Mutating a nanobody against a TP901-1 family phage major tail protein

One glutamate of the target, a TP901-1 family phage major tail protein, lay among aromatic, aliphatic and positively charged side chains of the starting nanobody. It belonged to a sheet carrying both acidic and hydrophobic residues, flanked by a helix and loops. All structures here, and every gain or loss in binding, were computed rather than measured.

Target sequence, possibly a single domain: MPQNGYSIGRDVSLAVTTSNGPLTINKITGFNTKQETSKQKVKRLDGVTDTLRFFDGWSGSFEVERADSLVEDYFVQLEANYFAGISEIPATILETISNPDGSTSQYRYEHVIMSLDDAGDWKGDASVKIKVSFEASRKKTVV

Starting nanobody, numbered sequentially along the chain: DVQLQASGGGSVQAGGSLRLSCVASQNIDSFNFLGWYRQVPGSQRERVALIARRSSAIAGSVEGRFTISRDNAKNSIYLQMNNLKPEDSAVYYCRAKNGNSYWGQGTQVTVSS

The predicted pose of the binder on its target:
């Protein structure tokens, strides 16, 4: 729940849909995202230097506590497809944010390609965390 | 500082093939993603292909015609472009990402009908 006019980390949830179906994202323990931009300087015929901005998509990562094998199974299948020469179908991430004013914001990351950064560290009684990085071509408002 | 050198562009007739190369100044296993993007003047860049350590994806508009690959020993990625069409004419840029994003200077591909 939002608090006192400010957003906090637990106000965001993710739904990740892959070619193998949805992944189990019970509770994220970390989420970051970045709009990728770049600049290019261009010298015009009149001698003036212009700066052009390019929008290169969105990148980020998320961390979840392992609750089942679905994430691992997906990446095992991606690797099998890779060695078979099969291009993978991009995924979708739906980001849902509970705003301080009680409203909900939803955004969809499209054409998402994911990489498994950390499949987990198995130690005693501690929960196992999985870290996934991603590249999306677009982020769109849903509501 | 990471440097990427793209090469292999040129002029070709429709139906032809080209192979683009991108050489990185460091071990490419250090990046989560590498890939190829293209840009027609006046337009935004579009993602053409992306490769991770054990997966790859090709944009739908070029699927079946383009293939991305990597050679870790040469710190390189490649884009094999077959059955080229005039609409594939663009400047092709390679990119590597590991938290920071790094871009090559681009290589021109021109496909004549």
């Amino acid at each position: 729940m939002p608090q006192n006019g400010y957003s906090i980390g637990r106000d965001v949830s993710l739904a990740v849909t892959t070619s193998n179906g949805p992944l189990t994202i019970n509770k994220i323990t970390g989420f970051n995202t970045k709009q990728e931009t770049s600049k290019q300087k261009v010298k015009r015929l009149d001698g003036v230097t212009d700066t052009l901005r390019f929008f290169d998509g969105w990148s980020g990562s998320f961390e979840v506590e392992r609750a089942d094998s679905l994430v691992e199974d997906y990446f095992v299948q991606l690797e099998a497809n890779y060695f078979a020469g099969i291009s993978e179908i991009p995924a979708t991430i739906l980001e849902t944010i509970s705003n301080p004013d009680g409203s909900t914001s939803q955004y969809r990351y499209e054409h998402v390609i994911m990489s498994l950064d950390d499949a987990g560290d198995w130690k005693g009684d501690a929960s196992v965390k999985i870290k996934v990085s991603f590249e999306a071509s677009r982020k769109k408002t849903v509501v | 500082d990471v440097q990427l050198q793209a090469s292999g562009g040129g002029s070709v007739q429709a139906g032809g093939s080209l192979r683009l190369s991108c050489v990185a100044s460091q071990n490419i296993d250090s990046f989560n993603f590498l890939g190829w993007y293209r840009q027609v003047p006046g337009s935004q860049r579009e993602r053409v292909a992306l490769i991770a350590r054990r997966s790859s994806a090709i944009a739908g508009s070029v699927e079946g015609r383009f293939t991305i690959s990597r050679d870790n020993a040469k710190n390189s990625i490649y884009l094999q472009m077959n059955n080229l069409k005039p609409e594939d004419s663009a400047v092709y840029y390679c990119r590597a990402k590991n938290g920071n994003s790094y871009w090559g200077q681009g290589t021109q591909v021109t496909v004549s009908s």

That glutamate was the target's Glu135. Each trial mutated the binder and was compared with the reference, the best design up to that point.

Trial 1 was Lys97Asn in CDR3. The lysine formed a salt bridge with the target's Glu36 and lay against Ser59 and Glu135. With Lys97Asn, the binder was predicted to hold the target far less firmly. No reliable pose emerged, probably because a short, neutral amide could not replace a long cation between acidic residues.

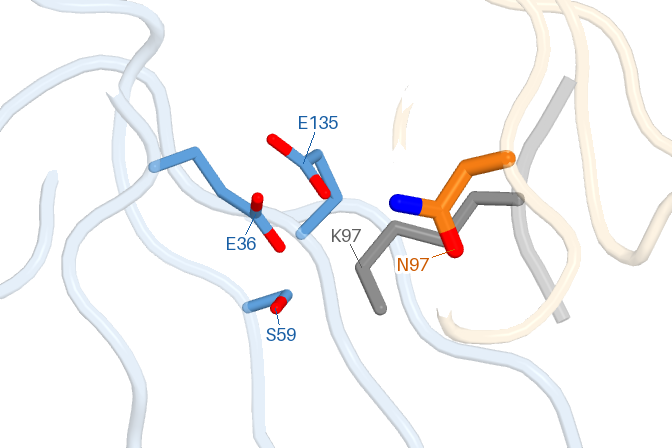
Lys97Asn with Glu36, Ser59 and Glu135, showing the old side chain in gray, the new in orange and target residues in blue. Throughout, dashed lines are the polar contacts of just the one model drawn; the text follows the consensus of the predictions, so the two can differ.

Trial 2, Leu50Gly, removed a CDR2 side chain that rested on the target's Ile113 and Glu135. In predicted binding, the variant was severely impaired. Its placement was uncertain, but glycine presumably left a gap over Ile113 and loosened the binder's backbone.

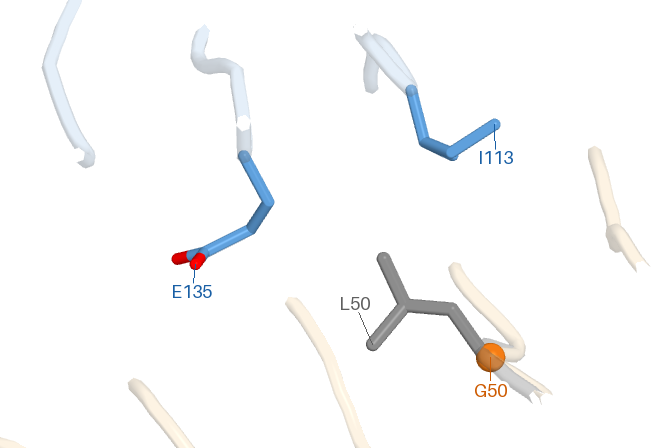
Leu50Gly overlaid on the reference pose, with the target's Ile113 and Glu135.

Trial 3, Lys97Arg, returned to the lysine that paired with the target's Glu36. Against the reference, it was predicted to make a better binder. Arginine formed its salt bridge with Glu135 instead, kept the packing on Ser59 and Glu135, and hydrogen-bonded to Ser59 and the Gly60 backbone. Its broad guanidinium group likely helped by supplying extra donors while preserving the charge. This design became the reference.

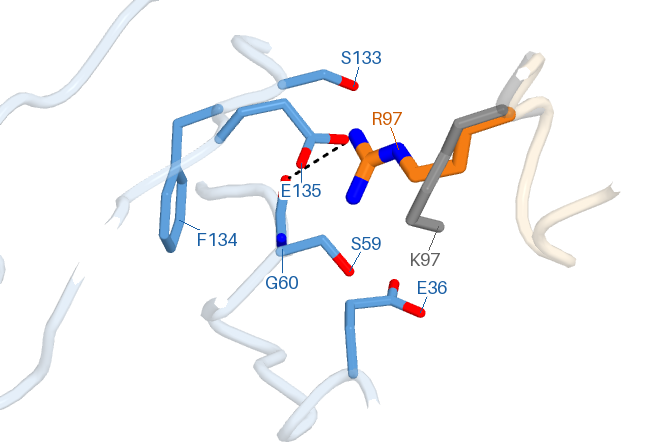
Lys97Arg among target residues including Glu36, Ser59, Gly60 and Glu135.

Trial 4 combined Phe33Ile + Ser101His. The CDR1 phenylalanine covered the target's Ile113 to Ser115 and Ser133 to Glu135, while the CDR3 serine hydrogen-bonded to Glu36. The target was expected to be bound much worse than by the reference. The model found no dependable pose. Losing a flat ring that spanned neighbouring strands was a plausible cause, though the histidine may have contributed.

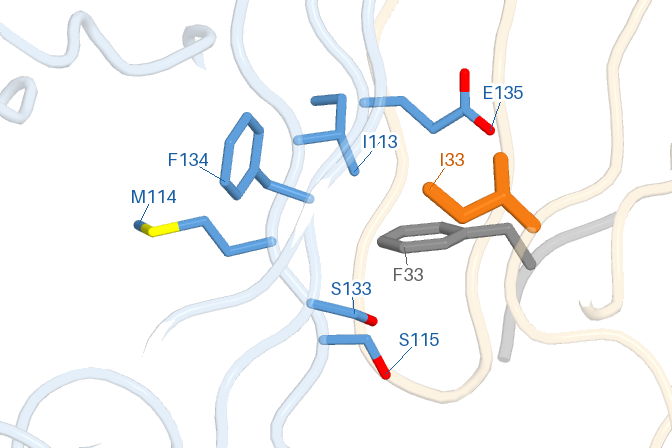
Phe33Ile with the target's Ile113 to Ser115 and Ser133 to Glu135.

Trial 5, Ala57Asp, changed a CDR2 alanine that sat against the target's Ile113. Predicted affinity decreased sharply, and the complex could not be modelled with confidence. A larger, charged group was probably hard to accommodate against that hydrophobic side chain.

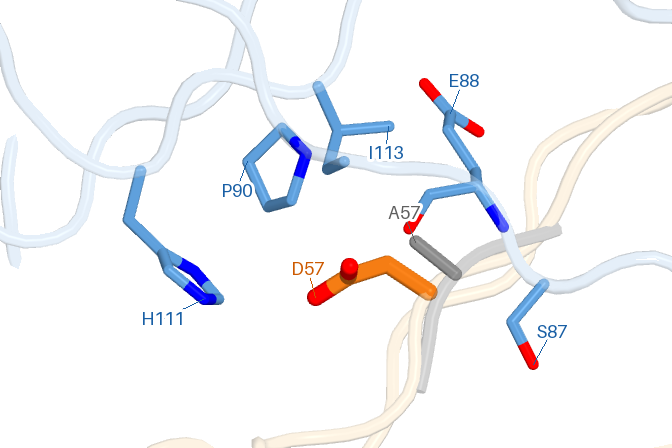
Ala57Asp near the target's Ser87, Glu88, His111 and Ile113.

Trial 6 was Ser56Ala + Gly99Thr. The CDR2 serine leaned on the target's Tyr82 and made a backbone-to-backbone hydrogen bond with Glu88, whereas the CDR3 glycine only grazed Lys34. With this pair, the binder was predicted to hold the target more firmly. Ala56 kept the serine's contacts, and Thr99 made no lasting contact. The binder's Asn32 gained packing on the target's Ser133, while Arg97 lost its packing on Glu135. A methyl group may have suited the tyrosine ring, but the contacts did not clearly explain the gain, and neither mutation was tested alone. Both were carried into the new reference.

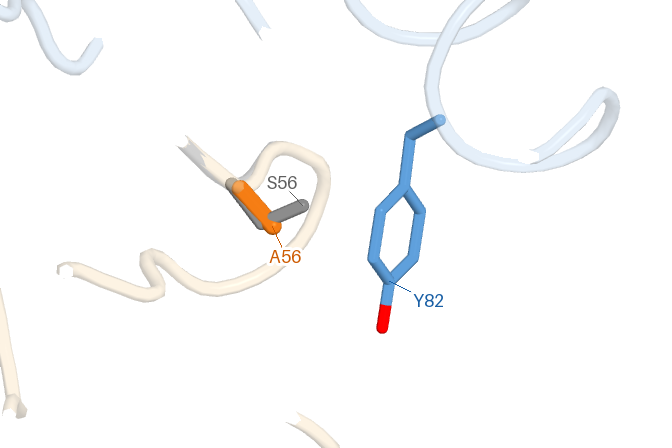
Ser56Ala beside the target's Tyr82.

Trial 7 paired Arg54His + Ser101Tyr. The CDR2 arginine lay along Glu79 and Phe83 of the target's helix, forming a salt bridge with Glu79, and the serine hydrogen-bonded to Glu36. Modelled binding was impaired. His54 still touched Glu79 but lost the salt bridge and Phe83, while Tyr101 traded the hydrogen bond for packing on Lys34 and Glu36. The new packing apparently did not repay these losses.

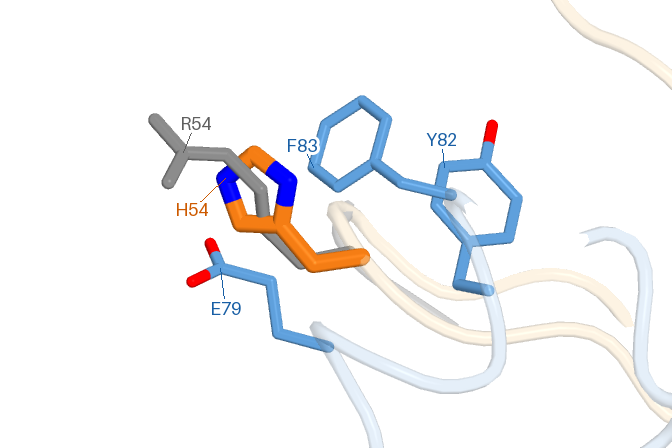
Arg54His with the target's Glu79, Tyr82 and Phe83.

Trial 8, Ala52Val, enlarged a CDR2 residue that just brushed the target's Ser115. Against the reference, it was predicted to leave a far poorer binder. No credible pose was obtained. The alanine's slight contact explained little, though a branched side chain may have crowded the interface or distorted the loop.

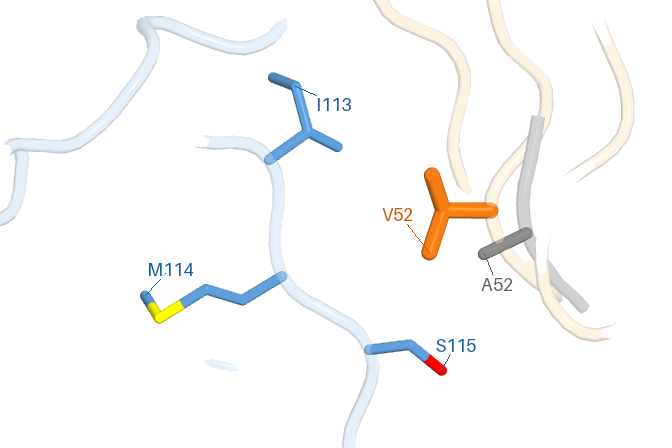
Ala52Val near the target's Ile113, Met114 and Ser115.

Trial 9 was Asn32Leu + Ser101Pro. The CDR1 asparagine hydrogen-bonded to the target's Asp117 and rested on Ser133, and the serine bonded to Glu36. Following these mutations, the target was expected to be bound far worse. Leu32 merely lay against Asp117, and Pro101 hardly reached Lys34 and Glu36. The binder's Arg97 regained packing on Glu135 but lost its bond to Gly60, and Ser55 gained a hydrogen bond to the target's Glu88. Removing donors from both acidic partners was the likely cost, although proline could also have strained CDR3.

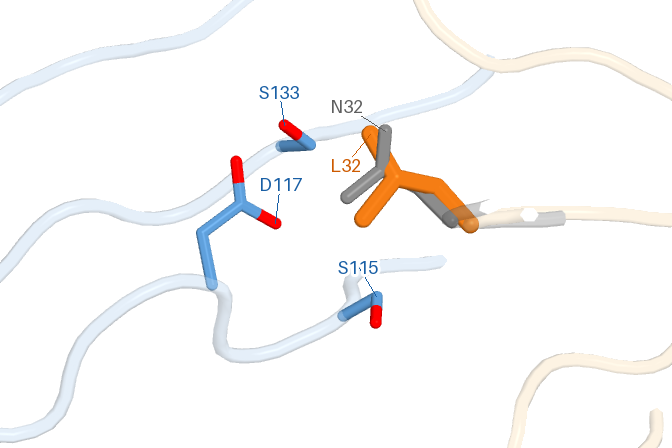
Asn32Leu with the target's Ser115, Asp117 and Ser133.

Trial 10 repeated Ala57Asp on the current reference, where the alanine still touched the target's Ile113. Computed affinity fell steeply, again without a trustworthy pose. The same result in both backgrounds supported the inference that a carboxylate did not suit this nonpolar contact.

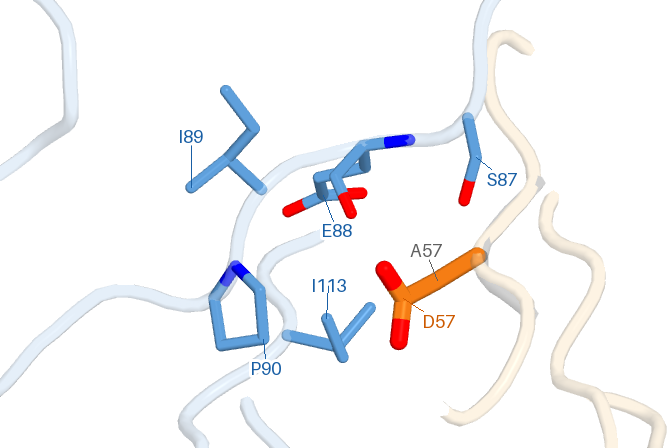
Ala57Asp overlaid on the reference pose, with the target's Ser87 to Pro90 and Ile113.

Trial 11 combined Leu50Met + Ser55Val in CDR2. The leucine rested on the target's Ile113 and Glu135, and the serine lightly touched Leu78, Tyr82, Glu88 and Met114. With these mutations, the binder was predicted to grip much less firmly, and its position was unresolved. Together with Leu50Gly, this hinted that leucine's shape mattered, but the bulkier valine could equally have been responsible.

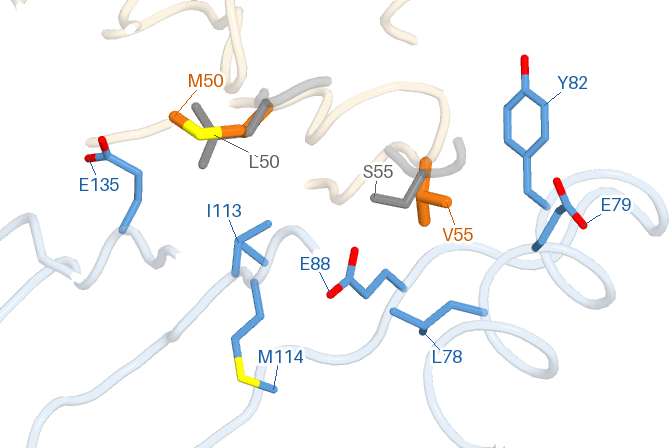
Leu50Met + Ser55Val among target residues including Leu78, Tyr82, Ile113 and Glu135.

Trial 12, Ser55Pro + Ala56Glu, changed that same lightly engaged serine and the alanine that met the target's Tyr82 and bonded to the Glu88 backbone. Predicted binding was badly impaired, with no convincing pose. Proline may have bent the loop away from that backbone pairing, or the new glutamate may have been repelled by Glu88.

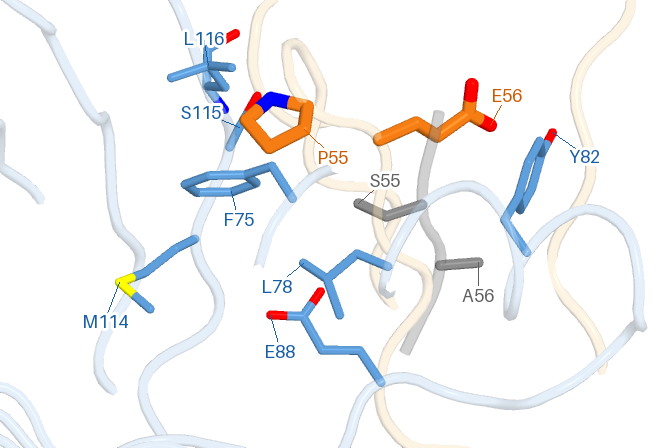
Ser55Pro + Ala56Glu overlaid on the reference pose, near the target's Leu78, Tyr82, Glu88 and Met114.

Trial 13 was Arg54Tyr + Arg97Asp. Arg54 engaged the target's Glu79 and Phe83. Arg97 by then paired with Glu135, lay on Ser59 and hydrogen-bonded to the backbones of Gly60 and Phe134. Against the reference, the variant was predicted to be a much poorer binder. It could not be placed reliably. Both salt bridges were ruled out and an acid was introduced near Glu135, so electrostatics probably accounted for much of the loss.

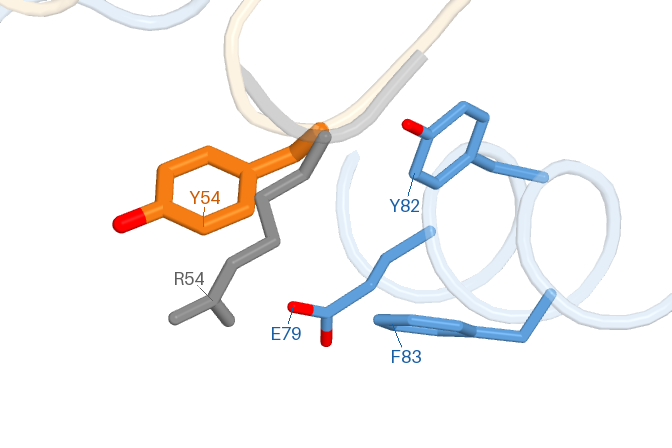
Arg54Tyr overlaid on the reference pose, with the target's Glu79, Tyr82 and Phe83.

Trial 14 paired Asn32Asp + Ile58Val. The asparagine contacted the target's Asp117 and Ser133, and the CDR2 isoleucine hydrogen-bonded through its backbone to Ser87. The target was expected to be bound considerably worse than by the reference. Val58 kept the backbone bond, but Asp32 placed a negative charge close to Asp117. The binder's Ser55 and Arg97 changed contacts as in trial 9. Repulsion in place of a hydrogen bond was the likelier cause, though the valine was not tested separately.

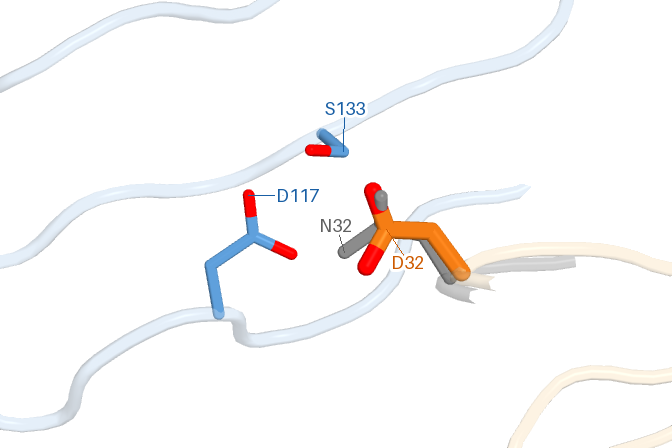
Asn32Asp with the target's Asp117 and Ser133.

Trial 15 was Arg53Tyr + Ser101Thr. This CDR2 arginine only skimmed the target's Tyr82, and the serine hydrogen-bonded to Glu36. Predicted affinity decreased greatly, and no pose was well supported. The old contacts offered no clear explanation, since the arginine touched little and threonine retained a hydroxyl.

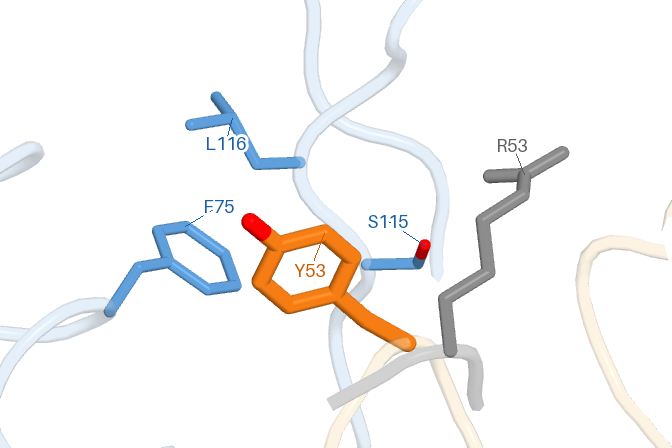
Arg53Tyr near the target's Phe75, Ser115 and Leu116.

The best design overall came from trial 6 and carried Ser56Ala + Lys97Arg + Gly99Thr. It was predicted to bind better than the starting nanobody, with moderate confidence in its interface.

Final sequence: DVQLQASGGGSVQAGGSLRLSCVASQNIDSFNFLGWYRQVPGSQRERVALIARRSAAIAGSVEGRFTISRDNAKNSIYLQMNNLKPEDSAVYYCRARNTNSYWGQGTQVTVSS

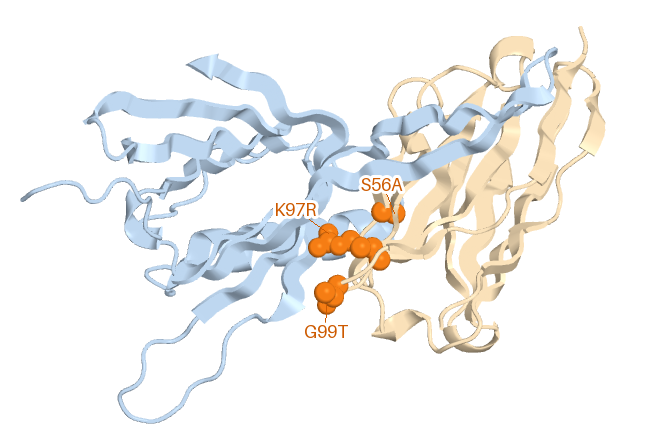
The final complex, with the target in pale blue, the binder in pale orange and side chains that differ from the start as orange spheres.

The predictions favored a binder that met this target's acidic residues with cations and hydrogen-bond donors. Arginine at binder position 97, facing Glu135 and nearby backbone, was the only improvement traced to a single mutation. The binder's Arg54 paired with the target's Glu79, Asn32 with Asp117 and Ser101 with Glu36, although these were only changed in combinations. Untested contacts followed the same pattern, with the binder's Arg95 bridging Glu36 and Glu135 and its framework Arg45 meeting Asp56.

Around the target's Ile113, the models favored closely fitting nonpolar side chains: a ring at binder position 33, leucine at 50 and alanine at 57. They also favored small residues at 52, 55 and 56, with the backbones of 56 and 58 bonding to the target's Glu88 and Ser87. The changes to avoid on this evidence were removing the side chain at 50 or the charge at 97, adding bulk at 52, and introducing acids, most clearly at 57 and probably at 32, 56 and 97.